The surface that this nanobody covered lay on the N-terminal domain of a DnaA domain-containing protein from Actinomycetota. It spanned helices, a loop and a short stretch of strand, and mixed aromatic and aliphatic side chains with charged ones. Every structure and outcome described here came from computation, and none was measured.

Target: MDIVAIRSQWVSILDRLERKDHIAWLAFFDARLVSIDRNTLSLDYSDSQKFATSHQFTASRQKHTALLEEAIFEVLGTKLTIAQDS

Starting nanobody: QVQLQESGGGLVQAGGSLRLSCAASGSISSLIRMGWYRQAPGKQREFVAISAGGKTYYAGSVKGRFTISRDNAKNTVYLQMNSLEPEDTAVYYCNVGNPEASYWGQGTQVTVSA

In silico complex, binder last:
């Protein structure tokens, strides 16, 4: 699976994520999809982290990431791990 | 490939209103979000409002006072700012994007005097 294919489905992935958890959607809606290496998708979501002066976003990062990985699997059929590009 | 033109900033007294505009042009068919951020002197840039997928979200500090809207025919996003407070003083930035790229306006100054 290459990055161009993932980007083309990103709206569908975000729609699925929003149905699972509105706050998880808010954590990733402005992400840039930077690269993919093996099973790891690197995202830049530093703009969403500017909301992270709220403890809610920081404390829920593991949960929100797991839900995004779920949404990706449901849309693409591929199990990917999310990493933050930093 | 996306050009942004911001307008509508200025000086206003506390309790007043301003409307910011940001018109997008160029390769705009792939944009999935349009929104506003702001940066006060000496502070980090912070989220204000976003419009994405027919949904809107606001920072807690502006909820109920600011309204984001879009005019899809003009590819323009607006921020209506009511009940302005001195703490709203900042440079306001338009941000638009998709999963490949993020684009920022040059910023427009909003100054709220007591």

Residues are numbered sequentially along each chain, not by an antibody scheme. Each candidate was built on, and compared with, the baseline, meaning the best design up to that point.

## Candidate 1: Ser102Asn

Binder Ser102, in CDR3, had no assignable contacts, because the starting design could not be placed reliably on the target. The predicted effect of Ser102Asn was negative. The placement remained uncertain, so no contact could explain the decline, and the starting design stayed the baseline.

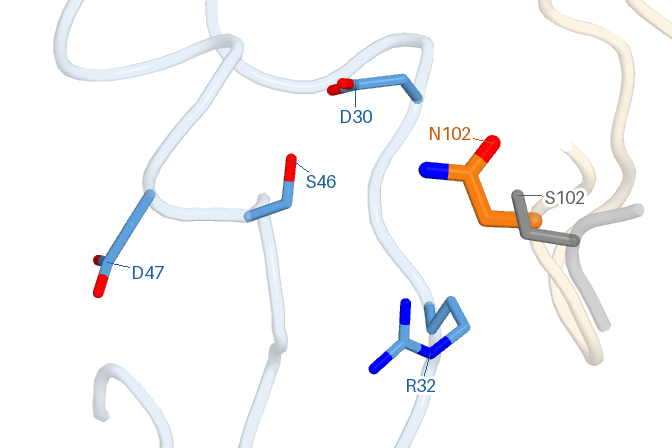
Ser102Asn near target Asp30, Arg32 and Asp47, with the old side chain in gray, the new one in orange and target residues in blue. Throughout, dashed lines are the polar contacts of just the one model drawn; the text goes by what most predictions agree on, which may be fewer bonds.

## Candidate 2: Ala52Leu

Binder Ala52, in CDR2, likewise had no dependable partners. Ala52Leu was expected to enhance affinity greatly, and it became the baseline. The nanobody now took a defined position, with the leucine against target Leu14 and Phe29. Its longer nonpolar side chain probably reached a hydrophobic patch that a methyl group could not cover.

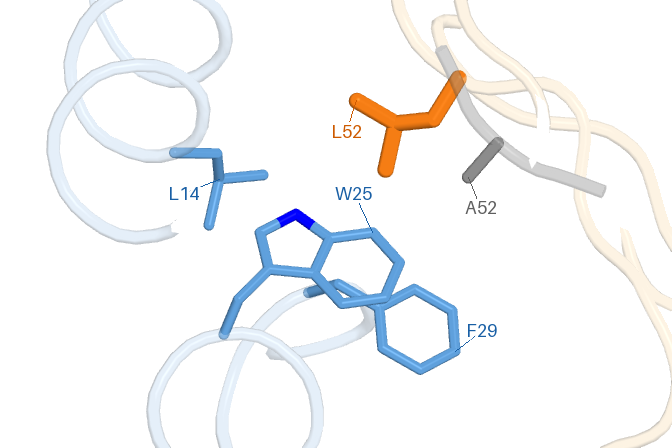
Ala52Leu with target Leu14, Trp25 and Phe29.

## Candidate 3: Asn95His

Binder Asn95, at the base of CDR3, made no consistent contact with the target. With histidine there, the nanobody was less likely to bind, by the model, and the mutation was dropped. The ring did lie against target Asp30, but it may have screened the carboxylate from water without offering a hydrogen bond in return.

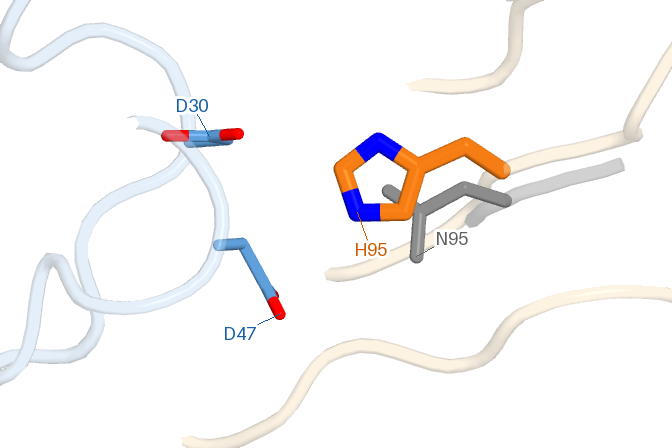
Asn95His with target Asp30 and Asp47.

## Candidate 4: Arg33Asn

Binder Arg33, in CDR1, lay against target Phe29 and Asp30 and hydrogen-bonded to the backbone of the latter. Arg33Asn was expected to reduce affinity sharply and was discarded. The asparagine kept no lasting contact, and the hydrogen bond from binder Ser102 to target Asp47 also disappeared. The side chain was probably too short to reach the target's loop.

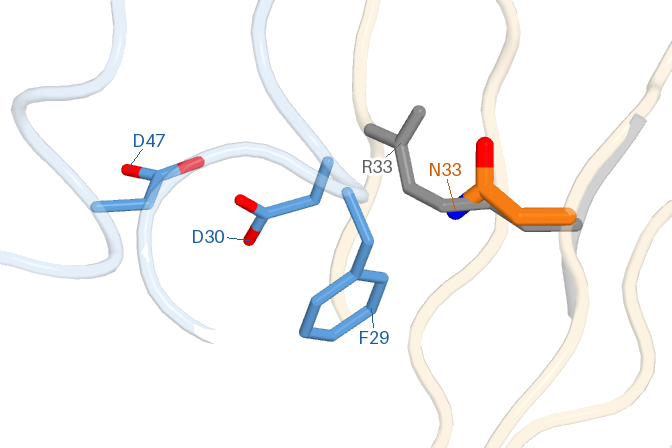
Arg33Asn with target Phe29, Asp30 and Asp47.

## Candidate 5: Arg33Tyr and Pro99Leu

Binder Arg33, which touched target Phe29 and Asp30, became tyrosine. Binder Pro99 in CDR3, which rested on target Arg7, Trp10 and Leu33 and shared a backbone hydrogen bond with that leucine, became leucine itself. Predicted affinity was essentially unchanged, so the baseline stood.

The tyrosine still covered target Phe29 and Asp30, while the new leucine kept the proline's contacts and added target Arg32. CDR2 gained packing on target Trp25 and Leu26, but the framework lost contacts with target Phe29, Asp30 and Lys50. Gains and losses may have cancelled.

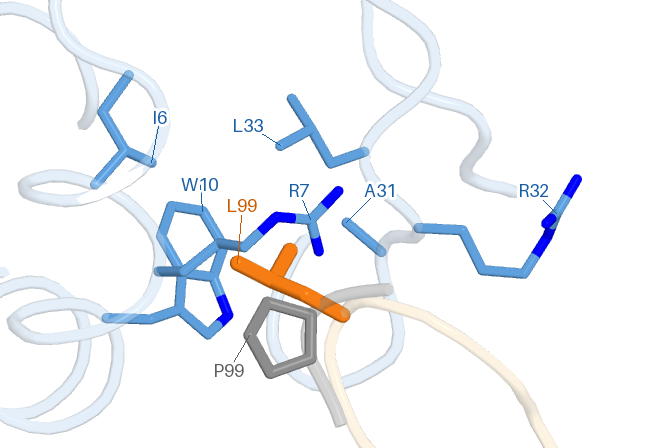
Pro99Leu with target Arg7, Trp10, Arg32 and Leu33.

## Candidate 6: Ile32Tyr

Binder Ile32, in CDR1, packed against target Val11. Replacing it with tyrosine had a negative predicted effect, and isoleucine was retained. The ring still met target Val11, but binder Arg33 lost its hydrogen bond to the target backbone and binder Trp104 left target Asp47. The extra bulk may have nudged the nanobody out of place.

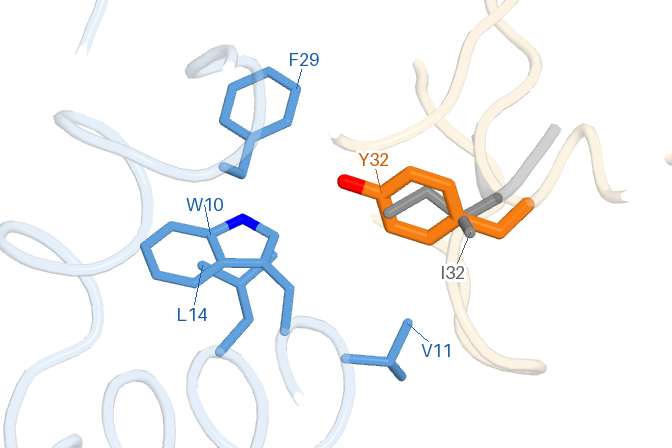
Ile32Tyr with target Trp10, Val11, Leu14 and Phe29.

## Candidate 7: Ala101Trp and Ser102Arg

In CDR3, binder Ala101 grazed target Arg32, while binder Ser102 packed on that arginine and hydrogen-bonded to target Asp47. Together, Ala101Trp and Ser102Arg were expected to reduce affinity, and neither was kept.

The tryptophan made only marginal contact. The new arginine formed a salt bridge with target Asp47 and hydrogen bonds to the backbone of target Asp30 and Ala31, but it sat close to the like charge of target Arg32. Binder Arg33 gained a salt bridge with target Asp30 while leaving target Phe29. Repulsion and lost packing may have outweighed the polar gains, though the blame could not be divided between the mutations.

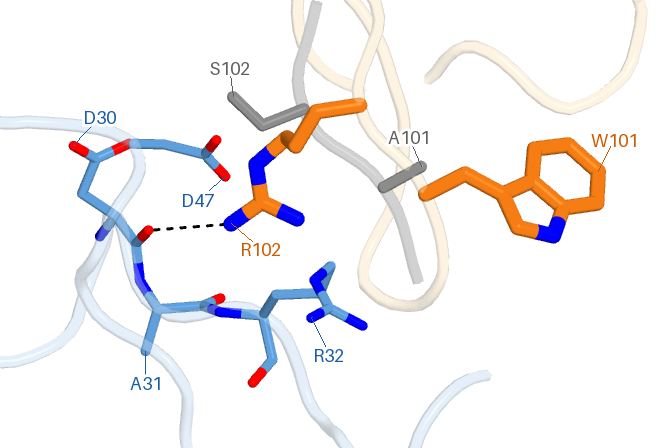
Ala101Trp and Ser102Arg with target Asp30, Ala31, Arg32 and Asp47.

## Candidate 8: Ile50Asn

Binder Ile50, in CDR2, rested on target Phe29. The model judged the Ile50Asn candidate less likely to bind, and it was set aside. Asparagine touched the same ring, so the difference probably lay in chemistry: an amide pays to shed its water, and a phenyl group offers little compensation.

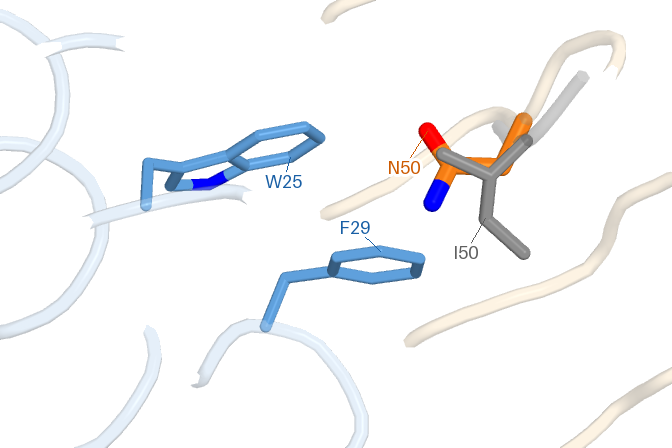
Ile50Asn with target Trp25 and Phe29.

## Candidate 9: Asn95Tyr

Binder Asn95, which had no regular partner on the target, was changed to tyrosine. The predicted effect was negative, leaving the baseline as it was. The tyrosine packed on target Asp30 and hydrogen-bonded to it, while the framework rearranged around target Phe51 and lost contacts with target Lys50 and Asp47. Since histidine had also fared poorly, a ring here may crowd the interface whether or not it forms a hydrogen bond.

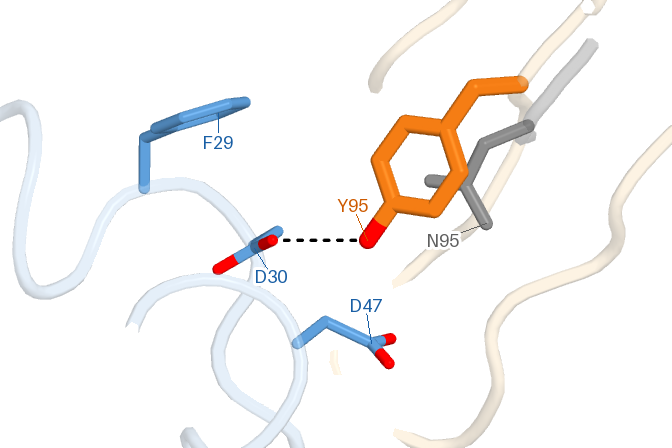
Asn95Tyr with target Phe29, Asp30 and Asp47.

## Candidate 10: Ile32Ala

Binder Ile32, the partner of target Val11, was trimmed to alanine. This was expected to reduce affinity and was not carried forward. Alanine no longer reached the target, binder Arg33 lost its hydrogen bond to the target backbone, and framework contacts with target Lys50 and Phe51 lapsed. Taken with the tyrosine result, this suggested a site suited to a medium-sized aliphatic group.

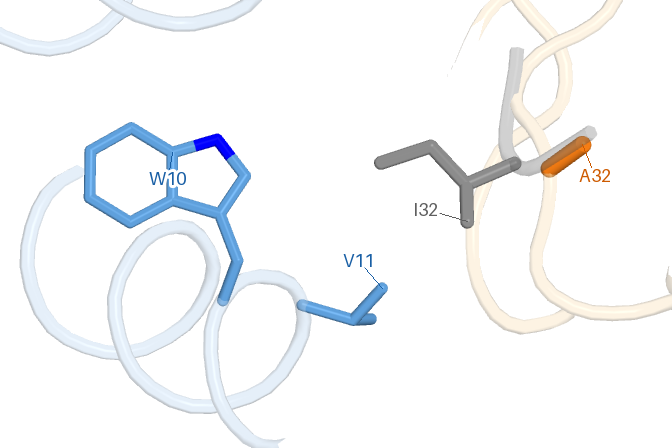
Ile32Ala with target Trp10 and Val11.

## Candidate 11: Leu52Asn

Binder Leu52 lay against target Leu14 and Phe29. With asparagine in its place, the nanobody was far less likely to bind, by the model, so leucine stayed. The complex no longer had a reliable arrangement. Because the two side chains are similar in size, this patch seemed to need nonpolar character as well as reach.

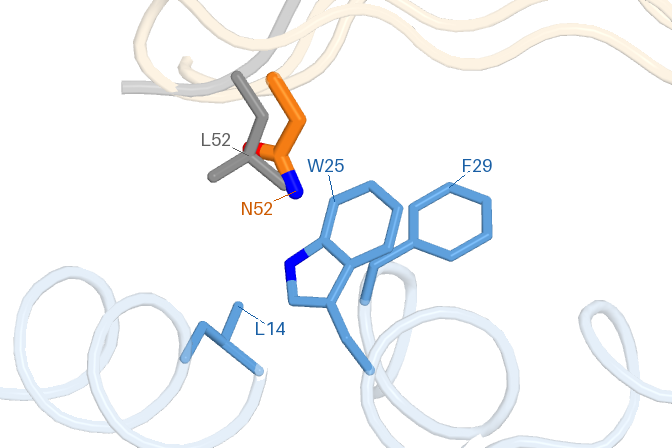
Leu52Asn with target Leu14, Trp25 and Phe29.

## Candidate 12: Pro99Leu

Binder Pro99, seated on target Arg7, Trp10 and Leu33, was changed to leucine on its own. The predicted effect was strongly negative, and proline was kept.

The local contacts survived, including the backbone hydrogen bond. However, binder Ile32 left target Val11, and binder Arg33 lost its hydrogen bond to the target backbone and approached the like-charged target Arg32. Proline's rigidity may have held CDR3 in a shape that kept those arginines apart. That would fit candidate 5, where the same leucine was tolerated with an uncharged tyrosine at binder position 33.

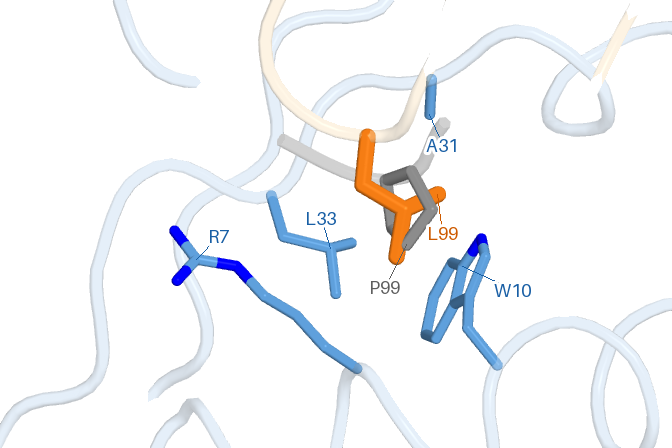
Pro99Leu with target Arg7, Trp10, Ala31 and Leu33.

## Candidate 13: Ile50Val

Binder Ile50, in contact with target Phe29, was shortened by one carbon to valine. The mutation was expected to enhance affinity and joined Leu52 in the baseline. Valine touched target Trp25 as well as Phe29, perhaps because a smaller but still nonpolar group let the rings settle closer. Binder Arg33 lost its hydrogen bond to the backbone of target Asp30, so that bond appeared dispensable.

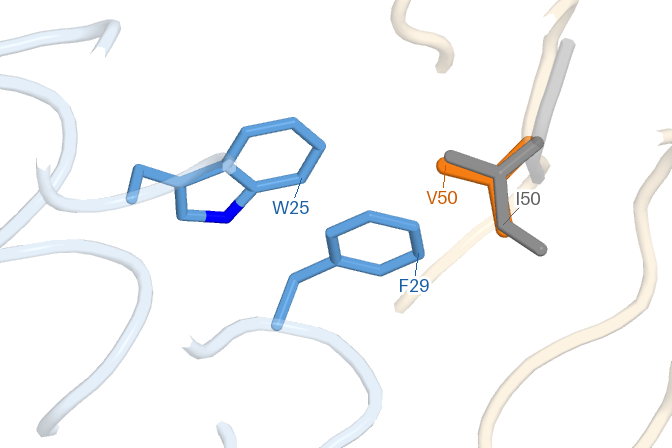
Ile50Val with target Trp25 and Phe29.

## Candidate 14: Tyr57Asn

Binder Tyr57, in CDR2, packed against target Glu18 and Trp25. Tyr57Asn left predicted affinity about where it had been and was not adopted. Asparagine hydrogen-bonded to target Glu18 and His22 and touched target His22 and Trp25. At this partly polar edge, hydrogen bonds apparently made up for the loss of the ring.

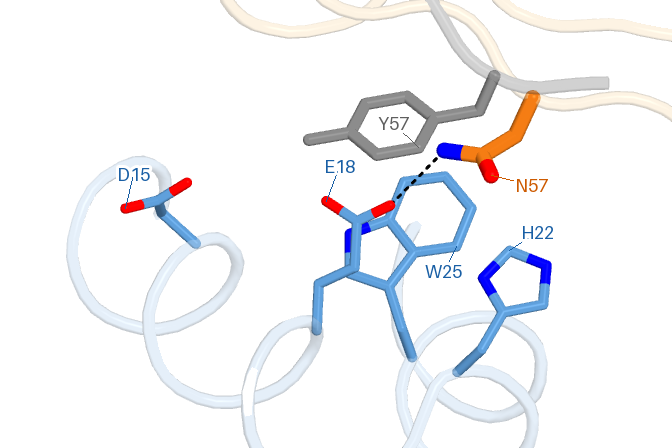
Tyr57Asn with target Glu18, His22 and Trp25.

## Candidate 15: Ile32Tyr and Leu52Val

Binder Ile32, on target Val11, became tyrosine, and binder Leu52, on target Leu14 and Phe29, became valine. The pair was expected to reduce affinity greatly, and the baseline held.

The tyrosine extended to target Leu14 and hydrogen-bonded to the backbone of target Phe29, while the new valine touched only target Trp25, which binder Val50 had now left. A salt bridge from binder Lys55 to target Glu18 also appeared. The shorter valine may have covered the hydrophobic patch poorly, but Ile32Tyr had already been unfavorable alone, so their shares were uncertain.

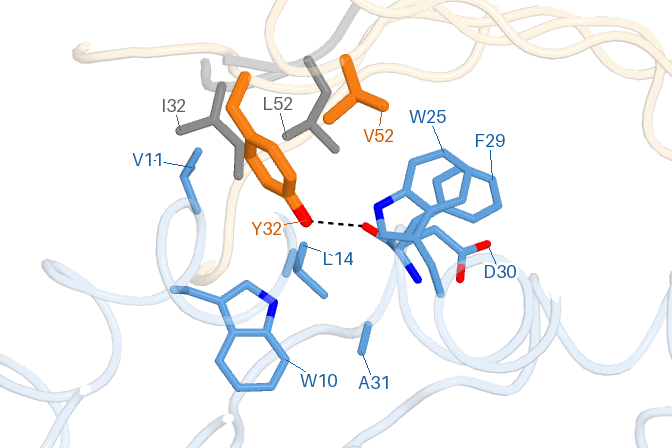
Ile32Tyr and Leu52Val with target Val11, Leu14, Trp25 and Phe29.

## Candidate 16: Arg33Val and Asn98Glu

Binder Arg33 lay on target Phe29 and Asp30, and binder Asn98, in CDR3, brushed target Ala31 and Arg32. Combining Arg33Val with Asn98Glu made binding much less likely, by the model, and both were discarded. No dependable placement remained. Valine may have been too short, as asparagine seemed to be at position 33, but the glutamate could also have been responsible.

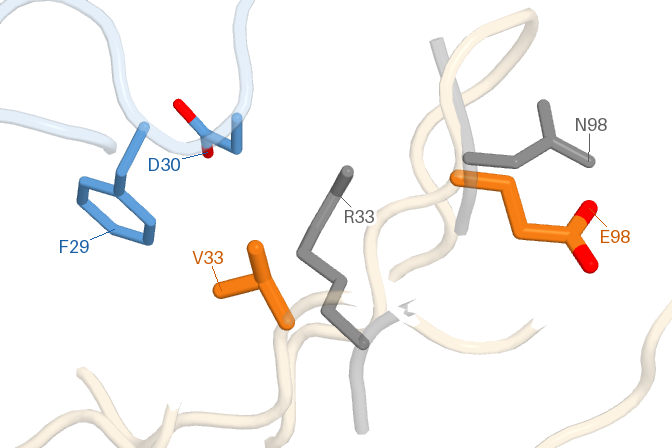
Arg33Val and Asn98Glu with target Phe29 and Asp30.

## Candidate 17: Arg33Tyr and Tyr57Phe

Binder Arg33, against target Phe29 and Asp30, became tyrosine, and binder Tyr57, against target Glu18 and Trp25, became phenylalanine. The predicted effect was positive, and both entered the baseline.

The new tyrosine kept the arginine's two partners, and the phenylalanine touched only target Trp25. The nanobody shifted, so that CDR3 and the adjoining Trp104 left target Asp47 while framework residues Tyr37, Arg45 and Phe47 engaged target Gln49. Aromatic packing and the new framework contacts may both have helped, but neither mutation was tested alone.

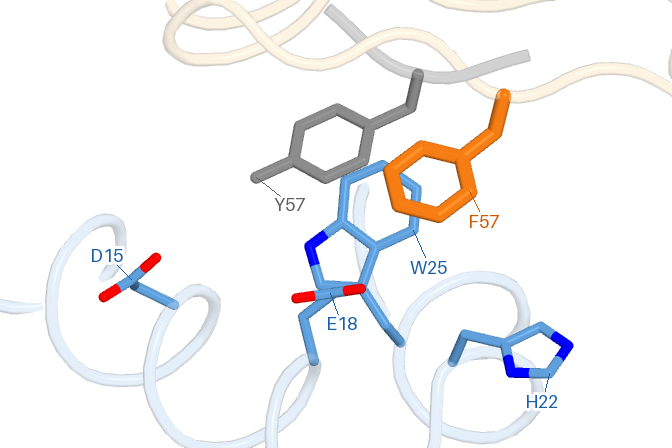
Tyr57Phe with target Glu18, His22 and Trp25.

## The resulting design

Candidate 17 was the best overall, carrying Arg33Tyr, Ile50Val, Ala52Leu and Tyr57Phe. It was far more likely to bind than the starting design, by the model, although its interface was predicted with only moderate confidence.

Final nanobody: QVQLQESGGGLVQAGGSLRLSCAASGSISSLIYMGWYRQAPGKQREFVAVSLGGKTFYAGSVKGRFTISRDNAKNTVYLQMNSLEPEDTAVYYCNVGNPEASYWGQGTQVTVSA

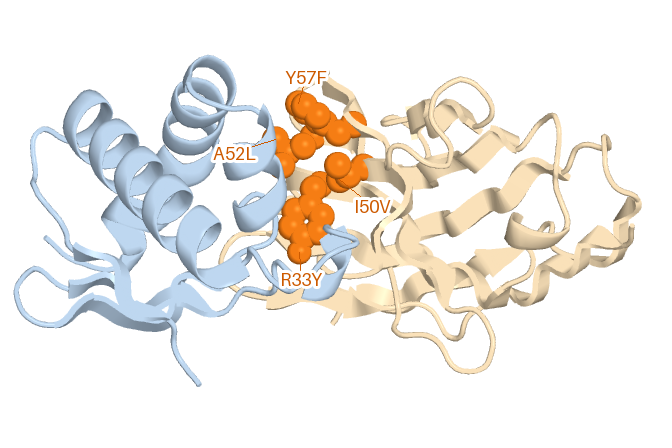
The whole final complex, with the target in pale blue, the binder in pale orange and the side chains that differ from the start as orange spheres.

## What the target wants from a binder

The predictions favored nonpolar cover for target Trp25 and Phe29 above all: leucine at binder position 52, the smaller valine at 50, and a long or aromatic side chain at 33 that also reached target Asp30. Binder position 57 was more permissive, accepting a ring or an amide. On the flanks, they favored binder Ile32 against target Val11 and binder Pro99 against target Arg7, Trp10 and Leu33.

Polar contacts ringed this core in the final model, though their individual worth was untested. Binder Lys55 paired with target Asp15 and Glu18, binder Glu100 paired with target Arg7, and the framework hydrogen-bonded to target Asp30 and Gln49.

The predictions disfavored asparagine at binder positions 50 and 52, short side chains at 33, rings at 95, and either tyrosine or alanine at 32. They also hinted that positive charge should be kept away from target Arg32, and that added hydrogen bonds or salt bridges seldom paid when the surrounding packing was disturbed.